# Mutating a nanobody against a PemK/MazF family toxin

## The starting design

The starting design was a 125-residue nanobody modelled against a type II toxin-antitoxin system PemK/MazF family toxin from Chloroflexota. All structures and binding outcomes described here were computed, not measured. Numbering is sequential along each chain, not by antibody convention.

Target: MPSTTIYKQGDILLVPFPYTDQSAIKRRPAVVLSSETYNRLHPDIILAPITSQITNRPDEVSLVDWQTAGLLKPGVVKPILSSFDATLVRRQLGKLSANDLQAVRAMFAQILDLNP

Starting nanobody: QVQLVESGGGSVQAGGSLRLSCAASGTTSNIDRMGWFRQAPGKEREGVAALYLDDGYTYYADSVKGRFTVSLDNAKNTVYLQMNSLKPEDTALYYCAAIVKRVDSSGYRNFELYWGQGTQVTVSA

Backbone model:
Amino acid sequence: MPSTTIYKQGDILLVPFPYTDQSAIKRRPAVVLSSETYNRLHPDIILAPITSQITNRPDEVSLVDWQTAGLLKPGVVKPILSSFDATLVRRQLGKLSANDLQAVRAMFAQILDLNP
Amino acid sequence: QVQLVESGGGSVQAGGSLRLSCAASGTTSNIDRMGWFRQAPGKEREGVAALYLDDGYTYYADSVKGRFTVSLDNAKNTVYLQMNSLKPEDTALYYCAAIVKRVDSSGYRNFELYWGQGTQVTVSA
């Protein structure tokens, strides 16, 4: 059974990412993209990672409201989707502002060719 | 409501050390984590370190990792920042911050960010 915690799209979670050297597990912030309905019904949640490396690539979203979202540095949502068992979530850092979530949704809709 | 009062700032030569303190008061039972941000002149505010009150987990910016240590005195609701091997680049106004987690009647989590007024740290070459 999944945890009693149900995450919503836009929640920012601290999750483990494997390192290539395998000597350490690096925790990274990531944003929940899967719907609340999906998250209730499945042990996994679908996340996109957030990095502090700021770029001007059109397929990334630089977060405007990163401080109120609970981040320590400006962050960029990468165009990467990963599925994680919800029990691996270290903690919730916060959630995206409405404007930042809208930008992330638009980016993924474009990348995945999801028309309204 | 949470009030944060910083202390311990000052001037020090490069290579020196300082210890900042941040005492929390008011409705402190819901504080999820406490930490430190800094802002140098003409730059954006950046996170430095954070400590989670439930289990003591700590998080550090890469620029300070190995030099700064955040710690908690639970009895006093006071978080400390021990700053060693200080560099001129560490010169900034340092702000204590607290994030309060509230669970609403539907079980959803909300987060609020509170700031102190800041304490100046100046590191001379």

In CDR1, Arg33 lay against target Leu93 and hydrogen-bonded to the backbones of target Gly70 and Leu93. Framework Phe37 and CDR2 Tyr59 flanked target Leu72, whose backbone paired with nanobody Gly47. Also in CDR2, Tyr52 and Asp54 met target Arg91, and Asp55 bridged to target Arg90 and Arg91. CDR3 reached the target's N-terminal region, its Gln92–Lys95 strand and its helical Gln67. Each step mutated the best design so far, the parent sequence, and was compared with it.

## Step 1: Tyr108His/Arg109Tyr

Tyr108His/Arg109Tyr, in CDR3, improved predicted binding. Tyr108 had contacted target Lys8, Lys95 and Asp11; histidine kept Lys8 and hydrogen-bonded to Glu36. Arg109 had engaged target Tyr7, Gln92 and, through a salt bridge, Asp11; tyrosine rested against Thr5 and Gln92. The new contacts apparently outweighed the lost bridge, though neither mutation could be credited alone. Both were carried forward.

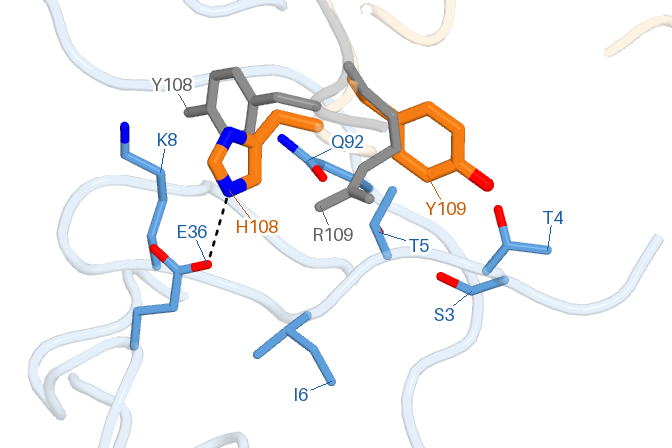
Tyr108His/Arg109Tyr near target Thr5, Lys8, Glu36 and Gln92, with old side chains gray, new ones orange and target residues blue. Only one of the repeated predictions is pictured each time, with dashes for its possible hydrogen bonds; only those that persist from model to model count as bonds in the text.

## Step 2: Asp55Thr/Tyr109Lys

Asp55Thr/Tyr109Lys was predicted to impair binding severely, and no reliable pose emerged. Threonine removed the charge pairing with target Arg90 and Arg91, while lysine removed the ring beside target Thr5 and Gln92. Either loss could have been responsible.

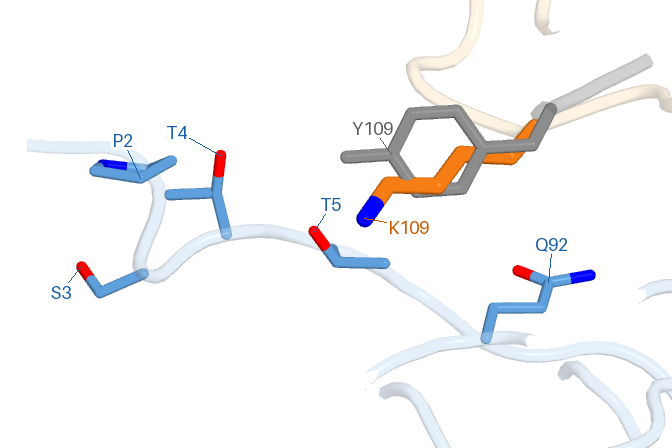
Tyr109Lys near target Thr5 and Gln92.

## Step 3: Arg33Met/Tyr57Arg

With Arg33Met/Tyr57Arg, the modelled interaction became much weaker and the nanobody's placement uncertain. Methionine could not reproduce arginine's hydrogen bonds to the target backbone. Tyr57, in CDR2, had only grazed target Arg90 and Arg91, and a positive charge there may have added repulsion.

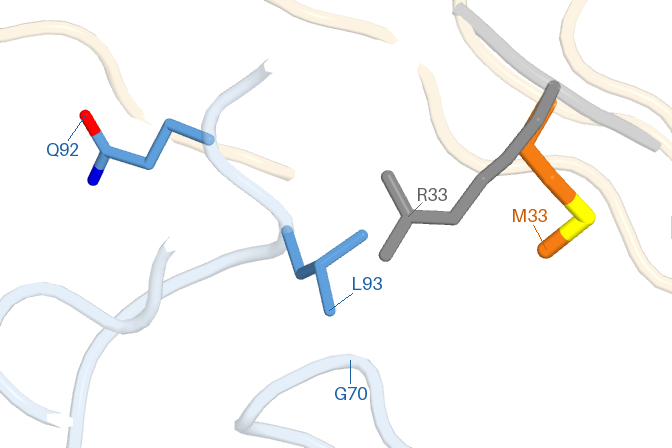
Arg33Met laid onto the parent's pose, near target Gly70 and Leu93.

## Step 4: Ile99Gln

Ile99Gln, in CDR3, left predicted binding essentially unchanged. Isoleucine had brushed target Gly70, and glutamine brushed both Gly70 and Leu93, consistent with a peripheral position. Nanobody Arg33 lost its contacts with Leu93, without evident net cost. The parent sequence was retained.

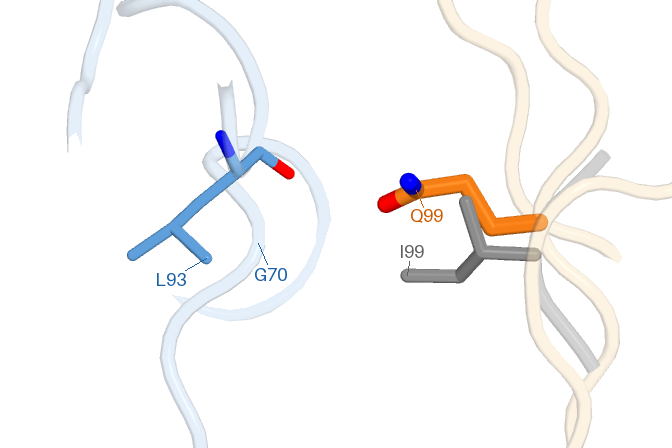
Ile99Gln near target Gly70 and Leu93.

## Step 5: Asp55Tyr

Asp55Tyr was predicted to destabilize the complex greatly, leaving no dependable binding geometry. A neutral ring could not replace the salt bridges to target Arg90 and Arg91, which suggested that the charge mattered.

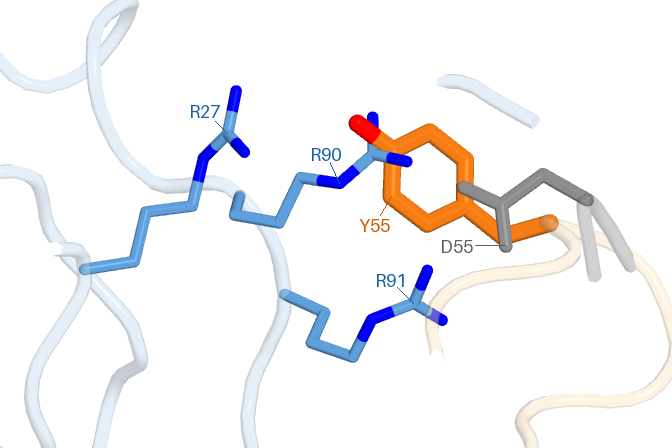
Asp55Tyr laid onto the parent's pose, near target Arg27, Arg90 and Arg91.

## Step 6: Phe111Lys

Predicted binding fell sharply with Phe111Lys, and the complex could not be modelled with confidence. This CDR3 phenylalanine had covered target Gln92, Leu93 and Gly94. A flexible, charged chain was probably a poor substitute for a flat nonpolar ring against that strand.

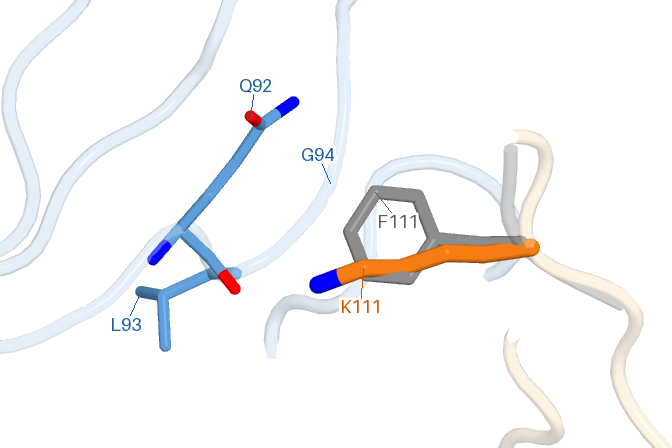
Phe111Lys laid onto the parent's pose, near target Gln92, Leu93 and Gly94.

## Step 7: Arg33Thr

Arg33Thr greatly reduced predicted binding and left the pose unresolved. Threonine can donate a hydrogen bond, but was probably too short to reach the target backbone at Gly70 and Leu93.

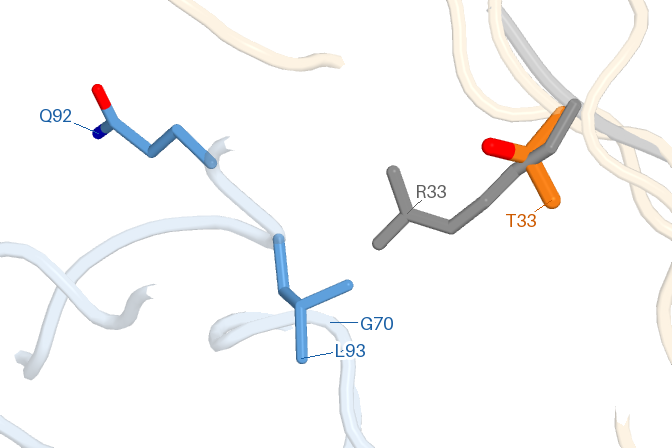
Arg33Thr laid onto the parent's pose, near target Gly70 and Leu93.

## Step 8: Asp55Trp

The modelled interaction weakened markedly with Asp55Trp, which gave no trustworthy pose. Like tyrosine, tryptophan offered target Arg90 and Arg91 bulk without charge. Any stacking against the arginines apparently could not compensate for the salt bridges.

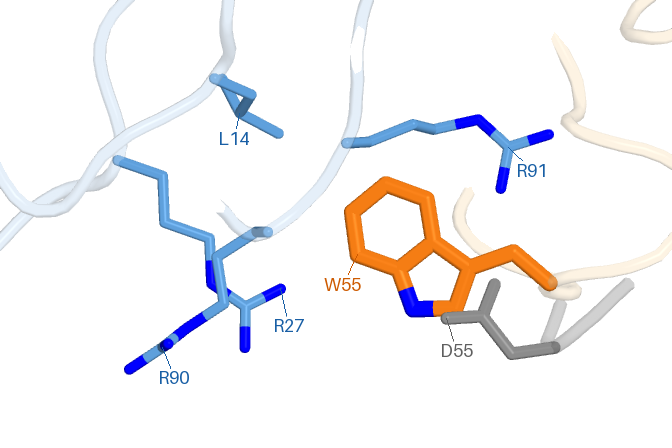
Asp55Trp near target Arg27, Arg90 and Arg91.

## Step 9: Leu113Tyr

Leu113Tyr, in CDR3, was predicted to impair binding heavily, with no settled arrangement of the chains. Leucine had made only glancing contact with target Gln67, so losing it hardly explained the result. The larger tyrosine may have crowded the target helix.

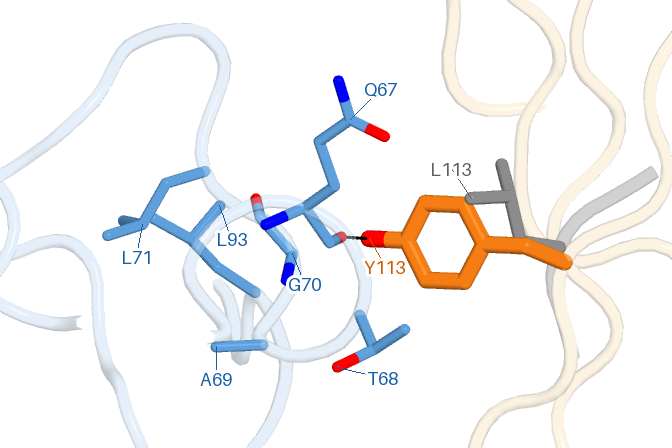
Leu113Tyr near target Gln67, Thr68 and Gly70.

## Step 10: Tyr52Glu/Phe111Ser

Tyr52Glu/Phe111Ser was predicted to destabilize the complex severely, and its docking was uncertain. The pair removed one ring from target Arg91 and another from the target's Gln92–Gly94 stretch. Glutamate might have complemented Arg91, but its effect could not be separated from serine's.

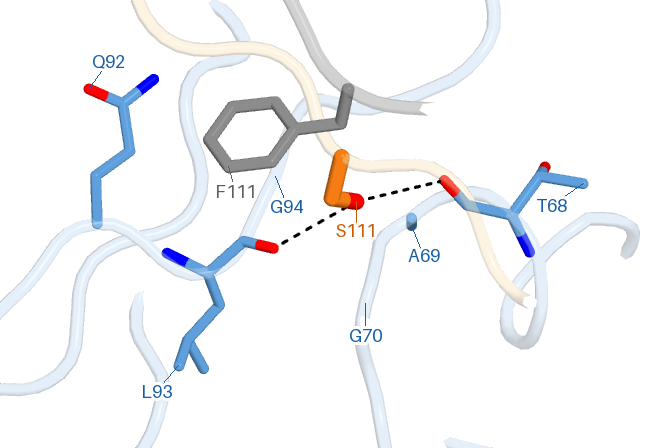
Phe111Ser near target Gln92, Leu93 and Gly94.

## Step 11: Tyr52Asn/Tyr59Arg

Tyr52Asn/Tyr59Arg made the modelled interaction far weaker, without a credible pose. Asparagine offered target Arg91 less surface than tyrosine had, and arginine replaced the ring beside hydrophobic target Leu72 with a charged group. Either change may have loosened CDR2's fit.

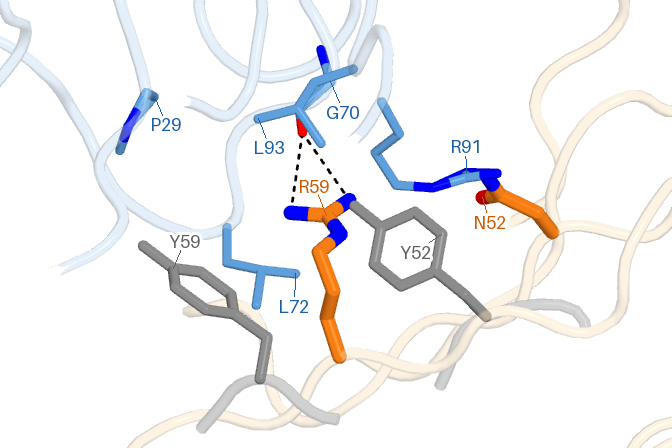
Tyr52Asn/Tyr59Arg near target Leu72 and Arg91.

## Step 12: Phe111Val

Phe111Val reduced predicted binding substantially, and the nanobody's position became unclear. Valine was nonpolar but probably too small to span target Gln92, Leu93 and Gly94, so hydrophobicity alone seemed insufficient.

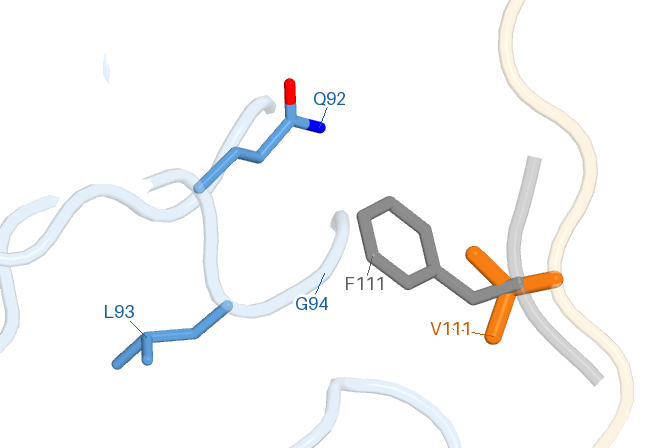
Phe111Val laid onto the parent's pose, near target Gln92, Leu93 and Gly94.

## Step 13: Arg33Ser

Arg33Ser was predicted to impair binding drastically, again leaving the pose in doubt. As with threonine, a short hydroxyl side chain seemed unable to reach the target's Gly70 and Leu93 backbones.

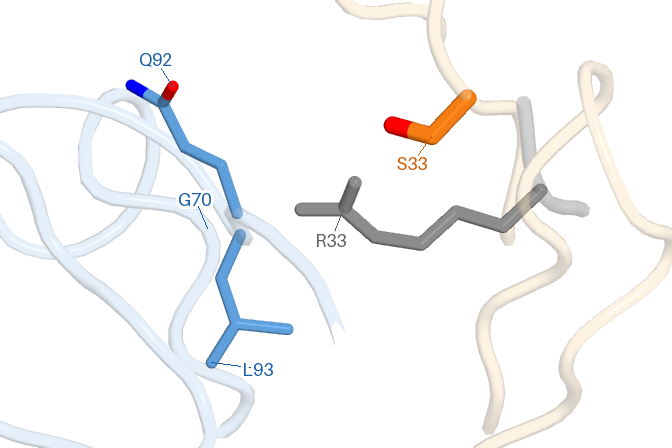
Arg33Ser near target Gly70 and Leu93.

## Step 14: Leu113His

Leu113His was predicted to stabilize the complex greatly. Where leucine had skimmed target Gln67, histidine settled against Thr68, and nanobody Gly107 gained a backbone hydrogen bond with target Ile6. A polar ring smaller than tyrosine's may have fitted the end of the helix and helped seat CDR3. This variant became the parent sequence.

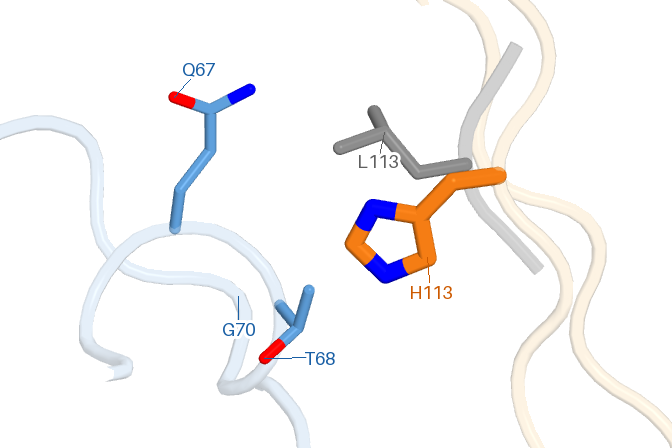
Leu113His near target Gln67 and Thr68.

## Step 15: His108Tyr/His113Asn

Predicted binding was much reduced by His108Tyr/His113Asn, and no reliable complex resulted. His108 had contacted target Ile6 and Lys8 and hydrogen-bonded to Glu36, while His113 had lain against target Thr68. The starting design had accommodated Tyr108, so asparagine's lack of a ring may have contributed, but neither mutation was isolated.

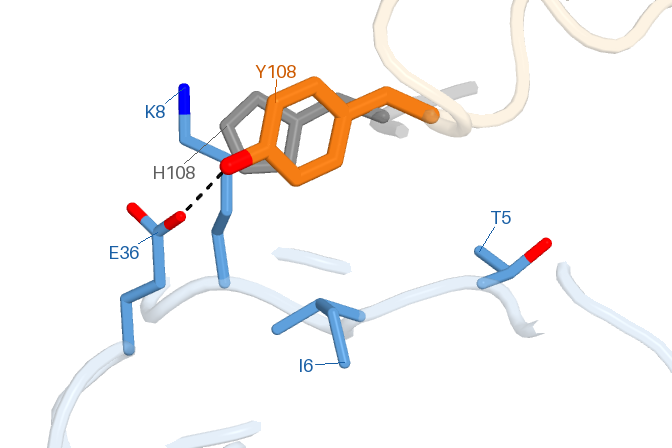
His108Tyr near target Ile6, Lys8 and Glu36.

## Step 16: Tyr57Glu

Tyr57Glu strengthened the modelled interaction. Tyrosine had scarcely met target Arg90 and Arg91, whereas glutamate formed salt bridges with both and with target Arg27. Charge complementarity with this basic patch probably explained the gain, and the mutation was carried forward.

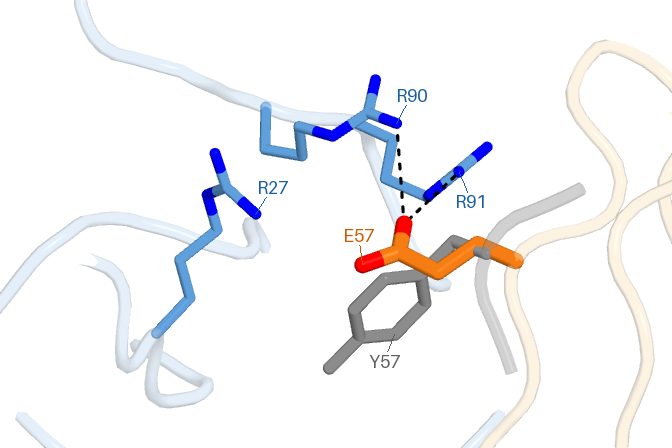
Tyr57Glu near target Arg27, Arg90 and Arg91.

## Step 17: Phe111His

Phe111His was predicted to destabilize the complex considerably. Histidine still covered target Gln92, Leu93 and Gly94, but nanobody Asn110 lost its hydrogen bond to target Lys95, and nanobody Phe37 lost contact with target Gln67. The smaller, more polar ring may have supported the surrounding interface less well.

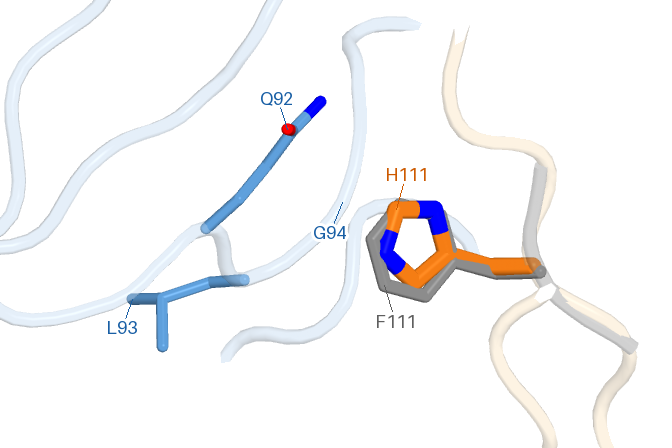
Phe111His near target Gln92, Leu93 and Gly94.

## Step 18: Tyr52Asp/His108Lys

With Tyr52Asp/His108Lys, predicted binding dropped steeply and the pose was undetermined. Aspartate removed the ring against target Arg91. Lysine could in principle have paired with target Glu36, but it also brought positive charge near target Lys8. The individual effects remained unknown.

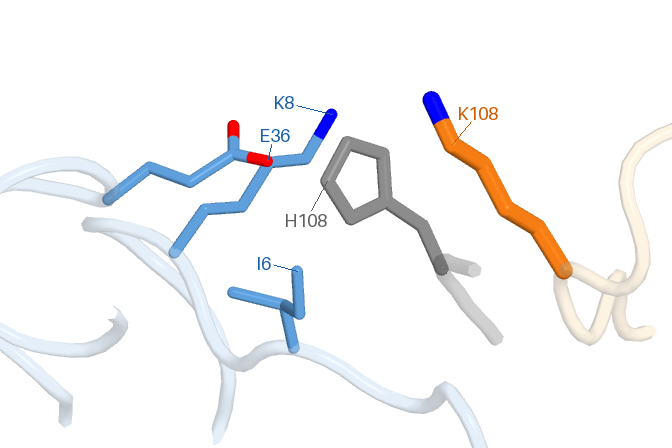
His108Lys laid onto the parent's pose, near target Ile6, Lys8 and Glu36.

## The final design

The best design, from step 16, carried Tyr57Glu/Tyr108His/Arg109Tyr/Leu113His. Its predicted binding was greatly improved over the start, and its interface was modelled with confidence. In this model, His113 also hydrogen-bonded to the backbone of target Thr68, and framework Trp115 lay against target Gln67.

Final nanobody: QVQLVESGGGSVQAGGSLRLSCAASGTTSNIDRMGWFRQAPGKEREGVAALYLDDGETYYADSVKGRFTVSLDNAKNTVYLQMNSLKPEDTALYYCAAIVKRVDSSGHYNFEHYWGQGTQVTVSA

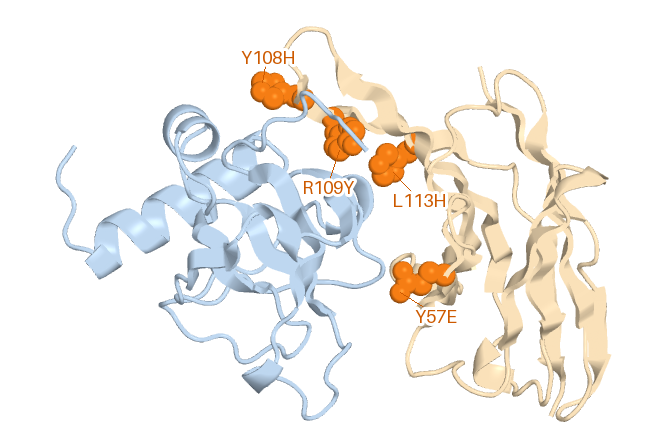
The whole final complex, with the target pale blue, the nanobody pale orange and side chains differing from the start as orange spheres.

## What the predictions favored

The predictions favored acidic CDR2 residues, Asp54, Asp55 and Glu57, facing the target's Arg27/Arg90/Arg91 patch. They also favored the long hydrogen-bond donor Arg33 against the target's Gly70 and Leu93 backbones, and a large nonpolar ring, Phe111, across target Gln92–Gly94. At nanobody position 113, histidine suited target Thr68. His108 and Tyr109 were favored as a pair near the target's N-terminal region and Glu36. Tyr52 against target Arg91 and Tyr59 against target Leu72 appeared worth keeping, although they were only changed in double mutants.

The changes to avoid, by these predictions, were short side chains at nanobody position 33, neutral rings at 55, smaller, polar or charged residues at 111, and tyrosine at 113.